User: The target is a response regulator receiver protein from Colwellia.

Target sequence: MIKVMLVDDSPVILSVIESIIRTEVKHDIELLPFLDPSLAKEKFLNISPDFVITDIDMPNVSGFELIEYIKSVASIPILAMSGSSFDDNCTDTILHCSTLYGADHKILKSELSEKFSELVTEIITTL

Starting nanobody, numbered sequentially like the target: DVQLQASGGGSVQAGGSLRLSCVASQNLSPKTILGWYRQVPGSQRERVALIHQDDPRYAGSVEGRFTISRDNAKNSIYLQMNNLKPEDSAVYYCRAFGPRNYWGQGTQVTVSS

The two are predicted to dock like this:
């Protein structure tokens, strides 16, 4: 059982990712979704996830704060995601900066349906 | 904590120009993304421009008309707004986007036709 912490302030994105994992990812995953990154940060040590997927541009606690915290207390892969269904020129900057804070992988939200399941499977097989 | 103070808003006729300023109360990490956002009543706040170090990025609706810049010596970022249109009318907010999110108080821009 692989524990995956998923953080995004959009319920729609959480539902999309849950569906992709359920239908396209073969591994046995316990998905732990969080709408509130502050709660995710608070619960992190108790949950001890194997893998974290987090949005970056969130209004209170940013994904940068969450990535920086997780990397200070654990050595697990972090997949950063950013963007909306209407990508703008700013998304590349945000995703690039996530790697400066310690994200190991990145994906655009516009790419979830095409690339997410393969990327997640690759990350899991290398744990 | 960091405080951001935005200023420079006002009323202008279409085709005019305004320059917004935002001053941070202390130095910010080089990793911090600085930016301008805008909001009209009843809508979500939208990105207008971001700058990370010396690399600016723009929303498509403002590209070629707006210029974001920074002055590290003054802990300031600027938004030069040229060829303003009525649809640019909004409250403009500056943001320091790093591990912690800091938002300035808004400054109103009103463009009349």
């Amino acid at each position: 059982m692989i524990k995956v912490m998923l953080v995004d302030d959009s319920p729609v994105i959480l539902s999309v990712i849950e569906s992709i994992i359920r239908t396209e990812v073969k591994h046995d995953i316990e998905l732990l979704p969080f709408l509130d990154p502050s709660l995710a940060k608070e619960k992190f040590l108790n949950i001890s996830p194997d893998f974290v997927i987090t949005d970056i541009d969130m209004p209170n606690v940013s994904g940068f704060e969450l990535i920086e915290y997780i990397k200070s207390v654990a050595s697990i892969p972090i997949l950063a995601m950013s963007g909306s269904s209407f990508d703008d020129n700013c998304t590349d900057t945000i995703l690039h900066c996530s790697t400066l804070y310690g994200a190991d992988h990145k994906i655009l939200k516009s790419e979830l349906s095409e690339k997410f399941s393969e990327l997640v499977t690759e990350i899991i097989t290398t744990l | 904590d960091v405080q951001l103070q935005a200023s420079g808003g006002g009323s202008v006729q279409a085709g005019g120009s305004l320059r917004l300023s935002c001053v941070a109360s202390q130095n910010l990490s080089p990793k911090t993304i600085l930016g301008w956002y805008r909001q009209v009543p009843g809508s979500q706040r939208e990105r207008v421009a971001l700058i990370h170090q010396d690399d600016p990025r723009y929303a498509g609706s403002v590209e070629g008309r707006f210029t974001i810049s920074r002055d590290n010596a003054k802990n300031s970022i600027y938004l030069q707004m040229n060829n303003l249109k009525p649809e640019d009318s909004a409250v403009y907010y500056c943001r320091a986007f790093g591990p912690r999110n800091y938002w300035g108080q808004g400054t109103q821009v009103t463009v009349s036709s």

Reply: All structures and outcomes here are computed, and none has been tested by experiment.

User: What do F97Y and P99L do in the nanobody's CDR3?

Reply: Predicted affinity falls. Y97 adds hydrogen bonds to the backbone of target I56 and G63, but gives up the phenylalanine's contact with target I94. L99 loses proline's backbone hydrogen bond to target S62 and shifts from target E65 to E68. The new bonds apparently do not offset these losses.

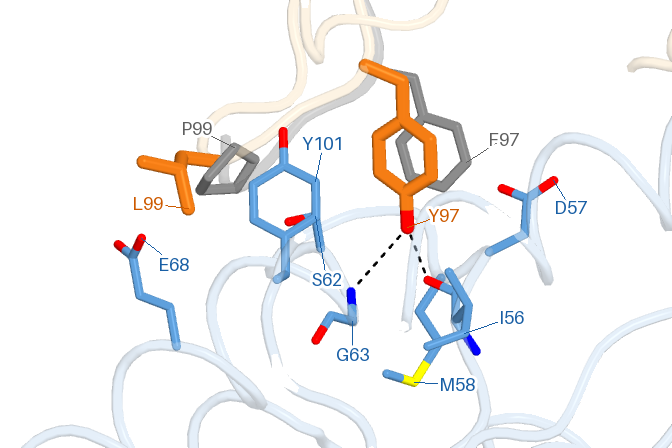
F97Y and P99L near target I56, S62, G63 and E68, with old side chains gray, new ones orange and target residues blue. Only one of the repeated predictions is pictured each time, with dashes for its possible hydrogen bonds; a bond that most other predictions lack is treated as absent in the text.

User: What about I33W in CDR1?

Reply: The modelled interface deteriorates sharply, leaving no reliable binding arrangement. I33 nestles against target F64, T93, I94 and C97, and this largely hydrophobic patch probably lacks room for tryptophan.

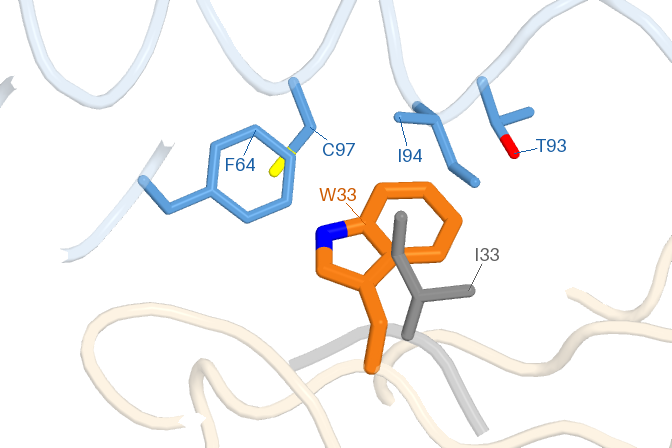
I33W beside target F64, T93, I94 and C97.

User: And K31M and I33A in CDR1, with P99H?

Reply: This candidate ranks far lower and cannot be placed with confidence. Methionine cannot make K31's hydrogen bond to the backbone of target L100, alanine fills less space than I33, and histidine replaces a proline resting on target E65 and Y101. Any of these could contribute.

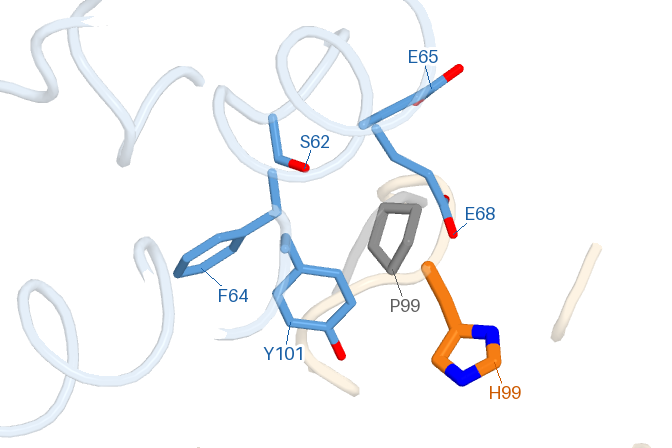
P99H near target S62, E65 and Y101.

User: How does L50Y in CDR2 fare with F97V and P99Y?

Reply: The combination is predicted to be very harmful, and no dependable complex emerges. Tyrosine may crowd target C90 and I94, where L50 sits, while valine probably cannot span the surface under F97. Their effects cannot be separated from that of P99Y.

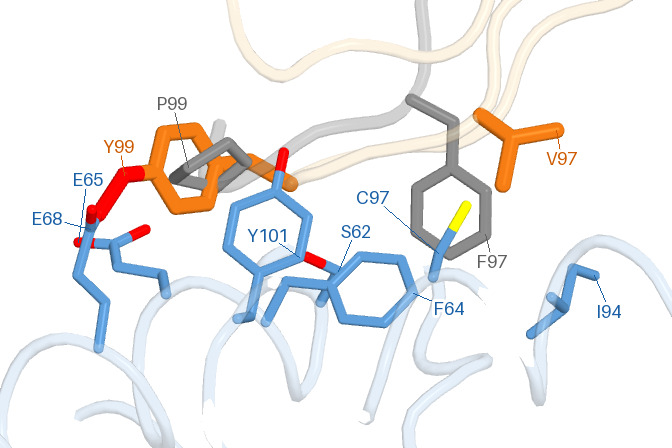
P99Y and F97V near target S62, F64, E65 and I94.

User: What does L50I do alone?

Reply: Predicted affinity rises, and this becomes the parent sequence. Isoleucine keeps the contact with target C90 and trades target I94 for T93, which binder I33 stops touching. Branching nearer the backbone may fit this helix surface better.

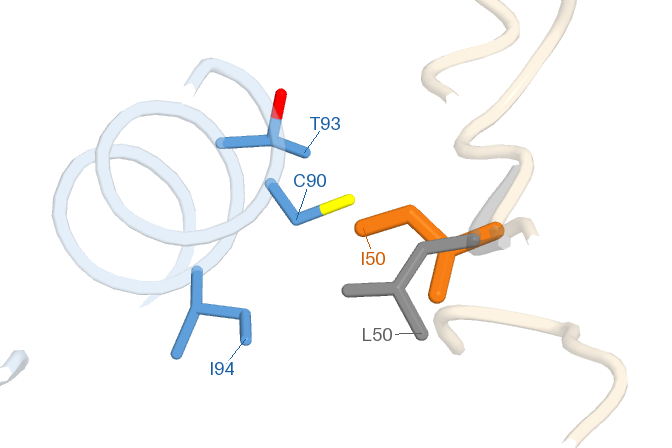
L50I beside target C90, T93 and I94.

User: Next, H52F in CDR2 and N101I in CDR3?

Reply: The modelled interface improves, so both join the parent sequence. F52 keeps histidine's contacts with target T93 and C97 and also reaches L100, plausibly suiting that hydrophobic surface. Binder I101 exchanges a hydrogen bond to the backbone of target M58 for contact with S62. Binder K31 also gains a backbone hydrogen bond to target Y101. Neither substitution can take sole credit.

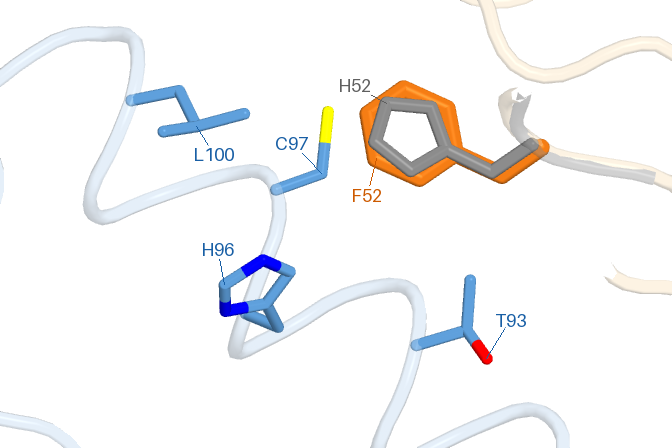
H52F beside target T93, C97 and L100.

User: What about A59E in CDR2 with R95K in CDR3?

Reply: The candidate ranks lower. A59 only grazes target D87, and glutamate finds no lasting partner, perhaps because this loop is acidic too. K95 preserves arginine's salt bridge to target D57, so the contacts do not clearly explain the decline.

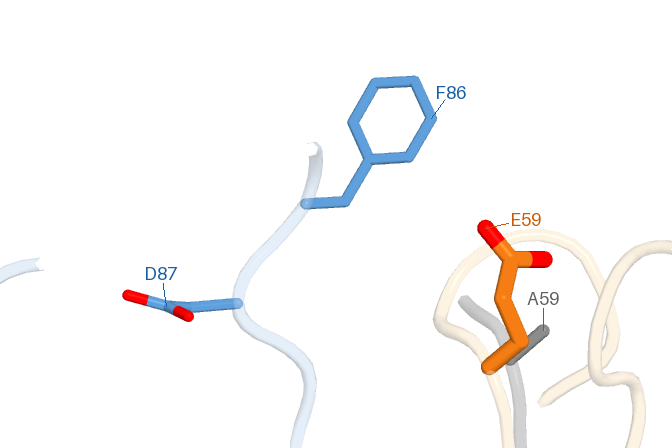
A59E near target F86 and D87.

User: And G98Y with I101Y, both in CDR3?

Reply: Predicted affinity falls steeply, with no trustworthy placement. In the parent sequence, G98 hydrogen bonds through its backbone to target S62, which binder I101 also touches. Two large rings may crowd that loop.

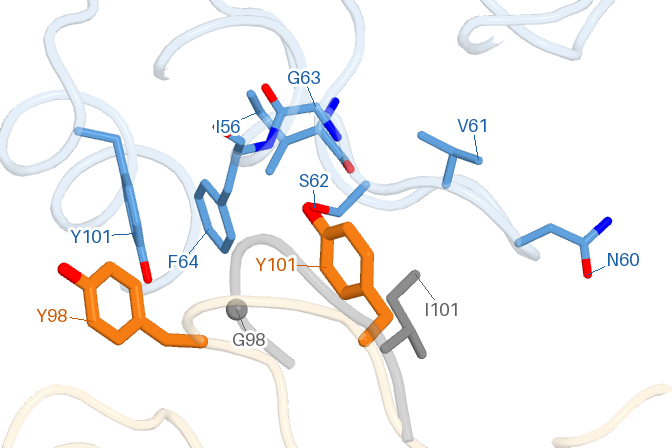
I101Y and G98Y, laid onto the parent sequence's pose, near target N60, S62 and F64.

User: What if G98Y comes alone?

Reply: It ranks far lower as well, again without a credible complex, so this substitution suffices for the predicted damage. Glycine's tiny size or backbone flexibility probably lets CDR3 approach target S62.

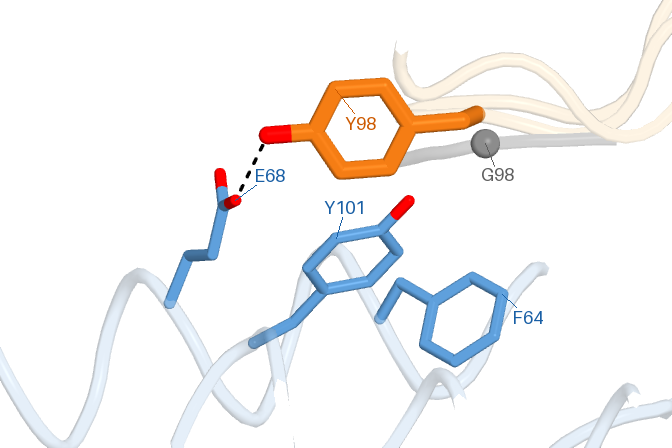
G98Y near target F64, E68 and Y101.

User: How about R95K with its neighbor in the loop, R100Y?

Reply: The pair is predicted to be harmful. K95 now only brushes target D57, losing the salt bridge, while binder position 100 stays marginal to target E65. Both lysine candidates rank lower, hinting that arginine's longer reach and broader charged group serve better, though neither isolates it.

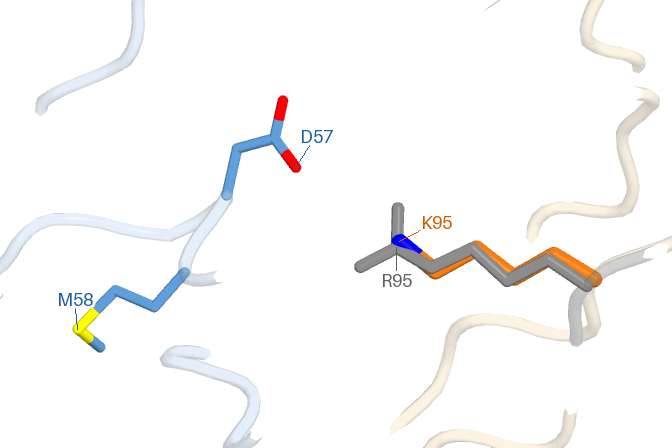
R95K near target D57 and M58.

User: What happens with I50F?

Reply: The modelled interface deteriorates. Phenylalanine touches target C90 and T93 just as isoleucine does, but binder R57 loses its contact with C90. The ring may push that neighbor aside.

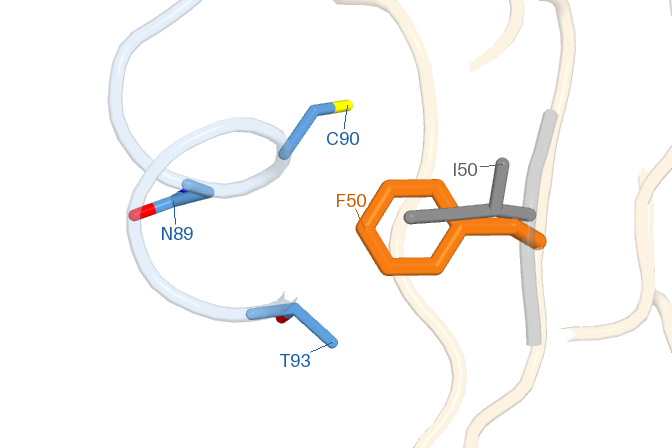
I50F beside target N89, C90 and T93.

User: And R95P with P99I?

Reply: Predicted affinity drops a long way. P95 cannot form the salt bridge to target D57, and I99 reaches target E68 but loses the backbone hydrogen bond to S62. Binder F97 also comes away from target I56, D57 and F64, suggesting that moving the proline reshapes CDR3.

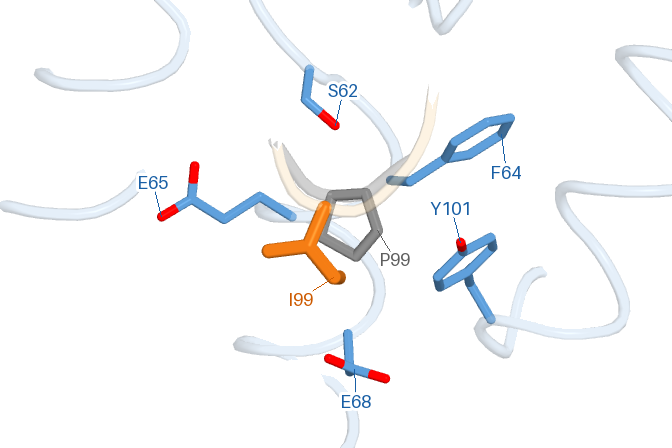
P99I near target S62, E65, E68 and Y101.

User: What about I33T together with F97Y and P99L?

Reply: This ranks far lower, and its position on the target is uncertain. Threonine puts a smaller, polar group where I33 meets target F64, I94 and C97. That may compound the cost of the other two, which rank lower as a pair on the starting sequence.

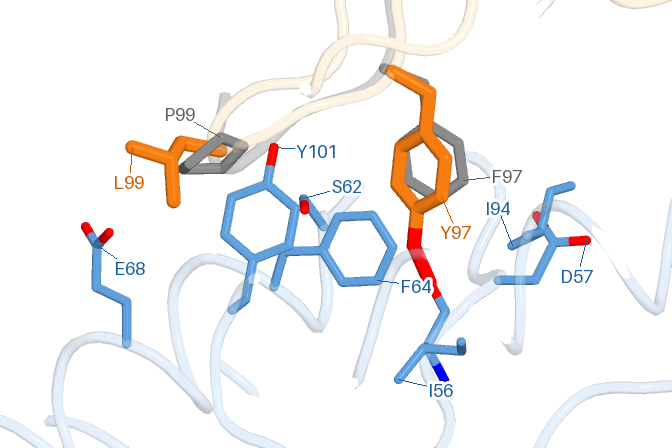
F97Y and P99L near target I56, D57, S62, F64 and Y101.

User: How do T32I in CDR1 and D54G and A59V in CDR2 fare?

Reply: They are predicted to be helpful, and all three enter the parent sequence. V59 rests against target D88, whereas alanine only skims D87, and binder framework residue E63 gains a hydrogen bond to target N89. Binder position 32 remains peripheral to target Y101, and 54 has no stable contact before or after. Valine offers the most visible explanation, but is not tested alone.

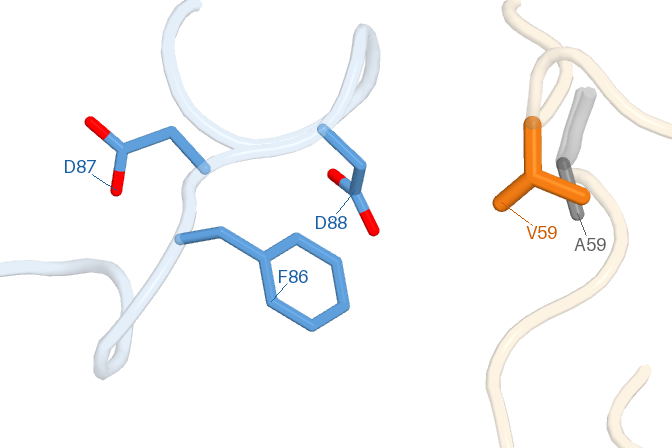
A59V near target F86, D87 and D88.

User: What does P99F do?

Reply: Predicted affinity falls. F99 keeps the backbone hydrogen bond to target S62 and adds one to target Y101, but its side chain leaves that tyrosine for E68, while still touching E65. A large ring may fit less well than compact proline.

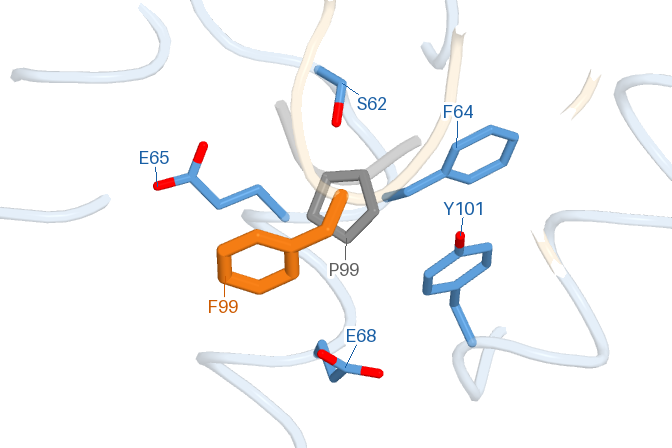
P99F near target S62, E65, E68 and Y101.

User: And P30S in CDR1 with P99V?

Reply: They are predicted to be harmless, and the parent sequence stays as it is. Neither residue at binder position 30 engages the target. V99 reproduces proline's backbone hydrogen bond to target S62 and its contacts with E65 and Y101, suggesting that compactness matters more than the ring.

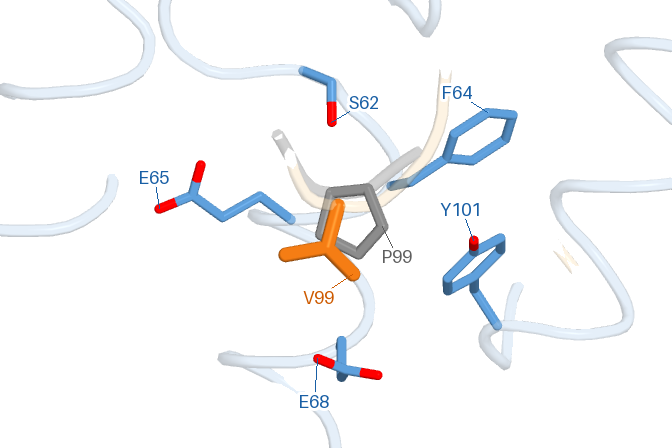
P99V near target S62, E65 and Y101.

User: What about D55E in CDR2 with I101D?

Reply: The ranking hardly moves, so neither is kept. Binder position 55 loses a faint contact with target T93. Binder D101 gives up isoleucine's contact with target S62 and brings a negative charge near target D57, while binder P99 gains contact with target F64. The contacts do not show why the like charges are tolerated.

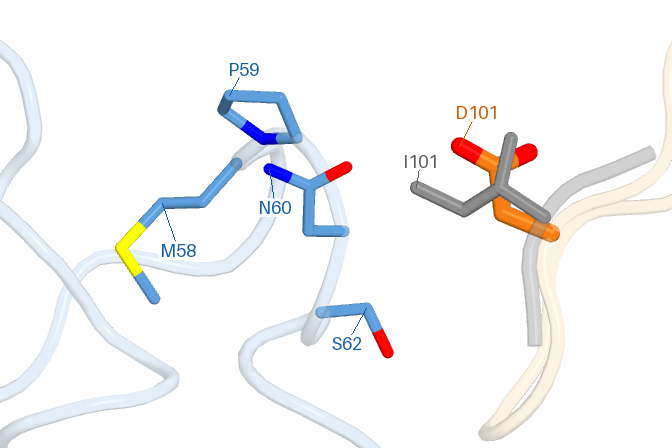
I101D near target M58, P59, N60 and S62.

User: And P30S paired with D55E?

Reply: Predicted affinity is essentially unchanged, and the parent sequence stands. Neither new residue holds onto the target, consistent with both lying outside the interface core. Binder R57 swaps its hydrogen bond to the backbone of target N89 for simple contact.

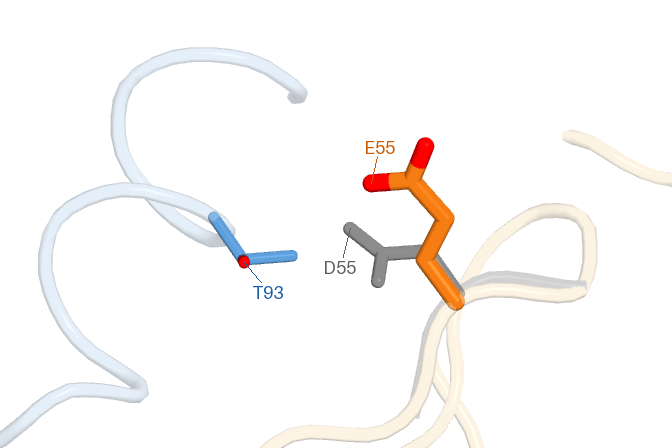
D55E near target T93.

User: What do I32N, I50L and R57K do?

Reply: The modelled interface deteriorates. Binder N32 stays marginal to target Y101. L50 moves from target T93 back to I94, undoing an earlier favorable substitution, and binder K57 touches target N89 and C90 without arginine's hydrogen bond. Either CDR2 change could contribute.

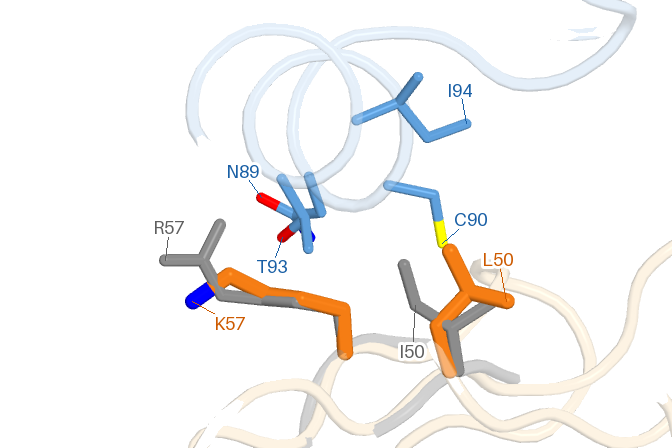
R57K and I50L beside target N89, C90, T93 and I94.

User: Which design is best overall, and what does this target want?

Reply: The best carries T32I, L50I, H52F, D54G, A59V and N101I. It ranks far higher than the start, with a confidently modelled interface.

Its sequence: DVQLQASGGGSVQAGGSLRLSCVASQNLSPKIILGWYRQVPGSQRERVAIIFQGDPRYVGSVEGRFTISRDNAKNSIYLQMNNLKPEDSAVYYCRAFGPRIYWGQGTQVTVSS

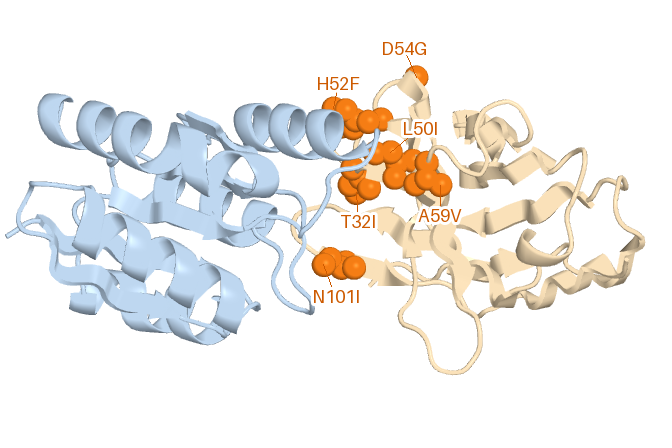
The final complex, with the target pale blue, the nanobody pale orange and the changed side chains as orange spheres.

The predictions favor well-fitted hydrophobic side chains along the target helix from C90 to L100: isoleucine at binder positions 33 and 50, and phenylalanine at 52. Binder K31 hydrogen bonds at that helix's end. Against the target's acidic loops, the favored design keeps arginines, with framework R47 pairing with target D57 and D88, and R95 with D57. Binder R57, V59 and E63 meet the stretch from target D88 to C90.

In CDR3, the predictions favor F97 across target I56, D57, S62 and F64, followed by glycine at 98 and a compact proline or valine at 99, whose backbones bond to target S62. Binder positions 30, 55 and 101 appear more forgiving. The clearest things to avoid are large aromatics at binder positions 33, 50, 98 and 99. Shrinking I33 and replacing R95 also look unfavorable, although those changes appear only in combinations.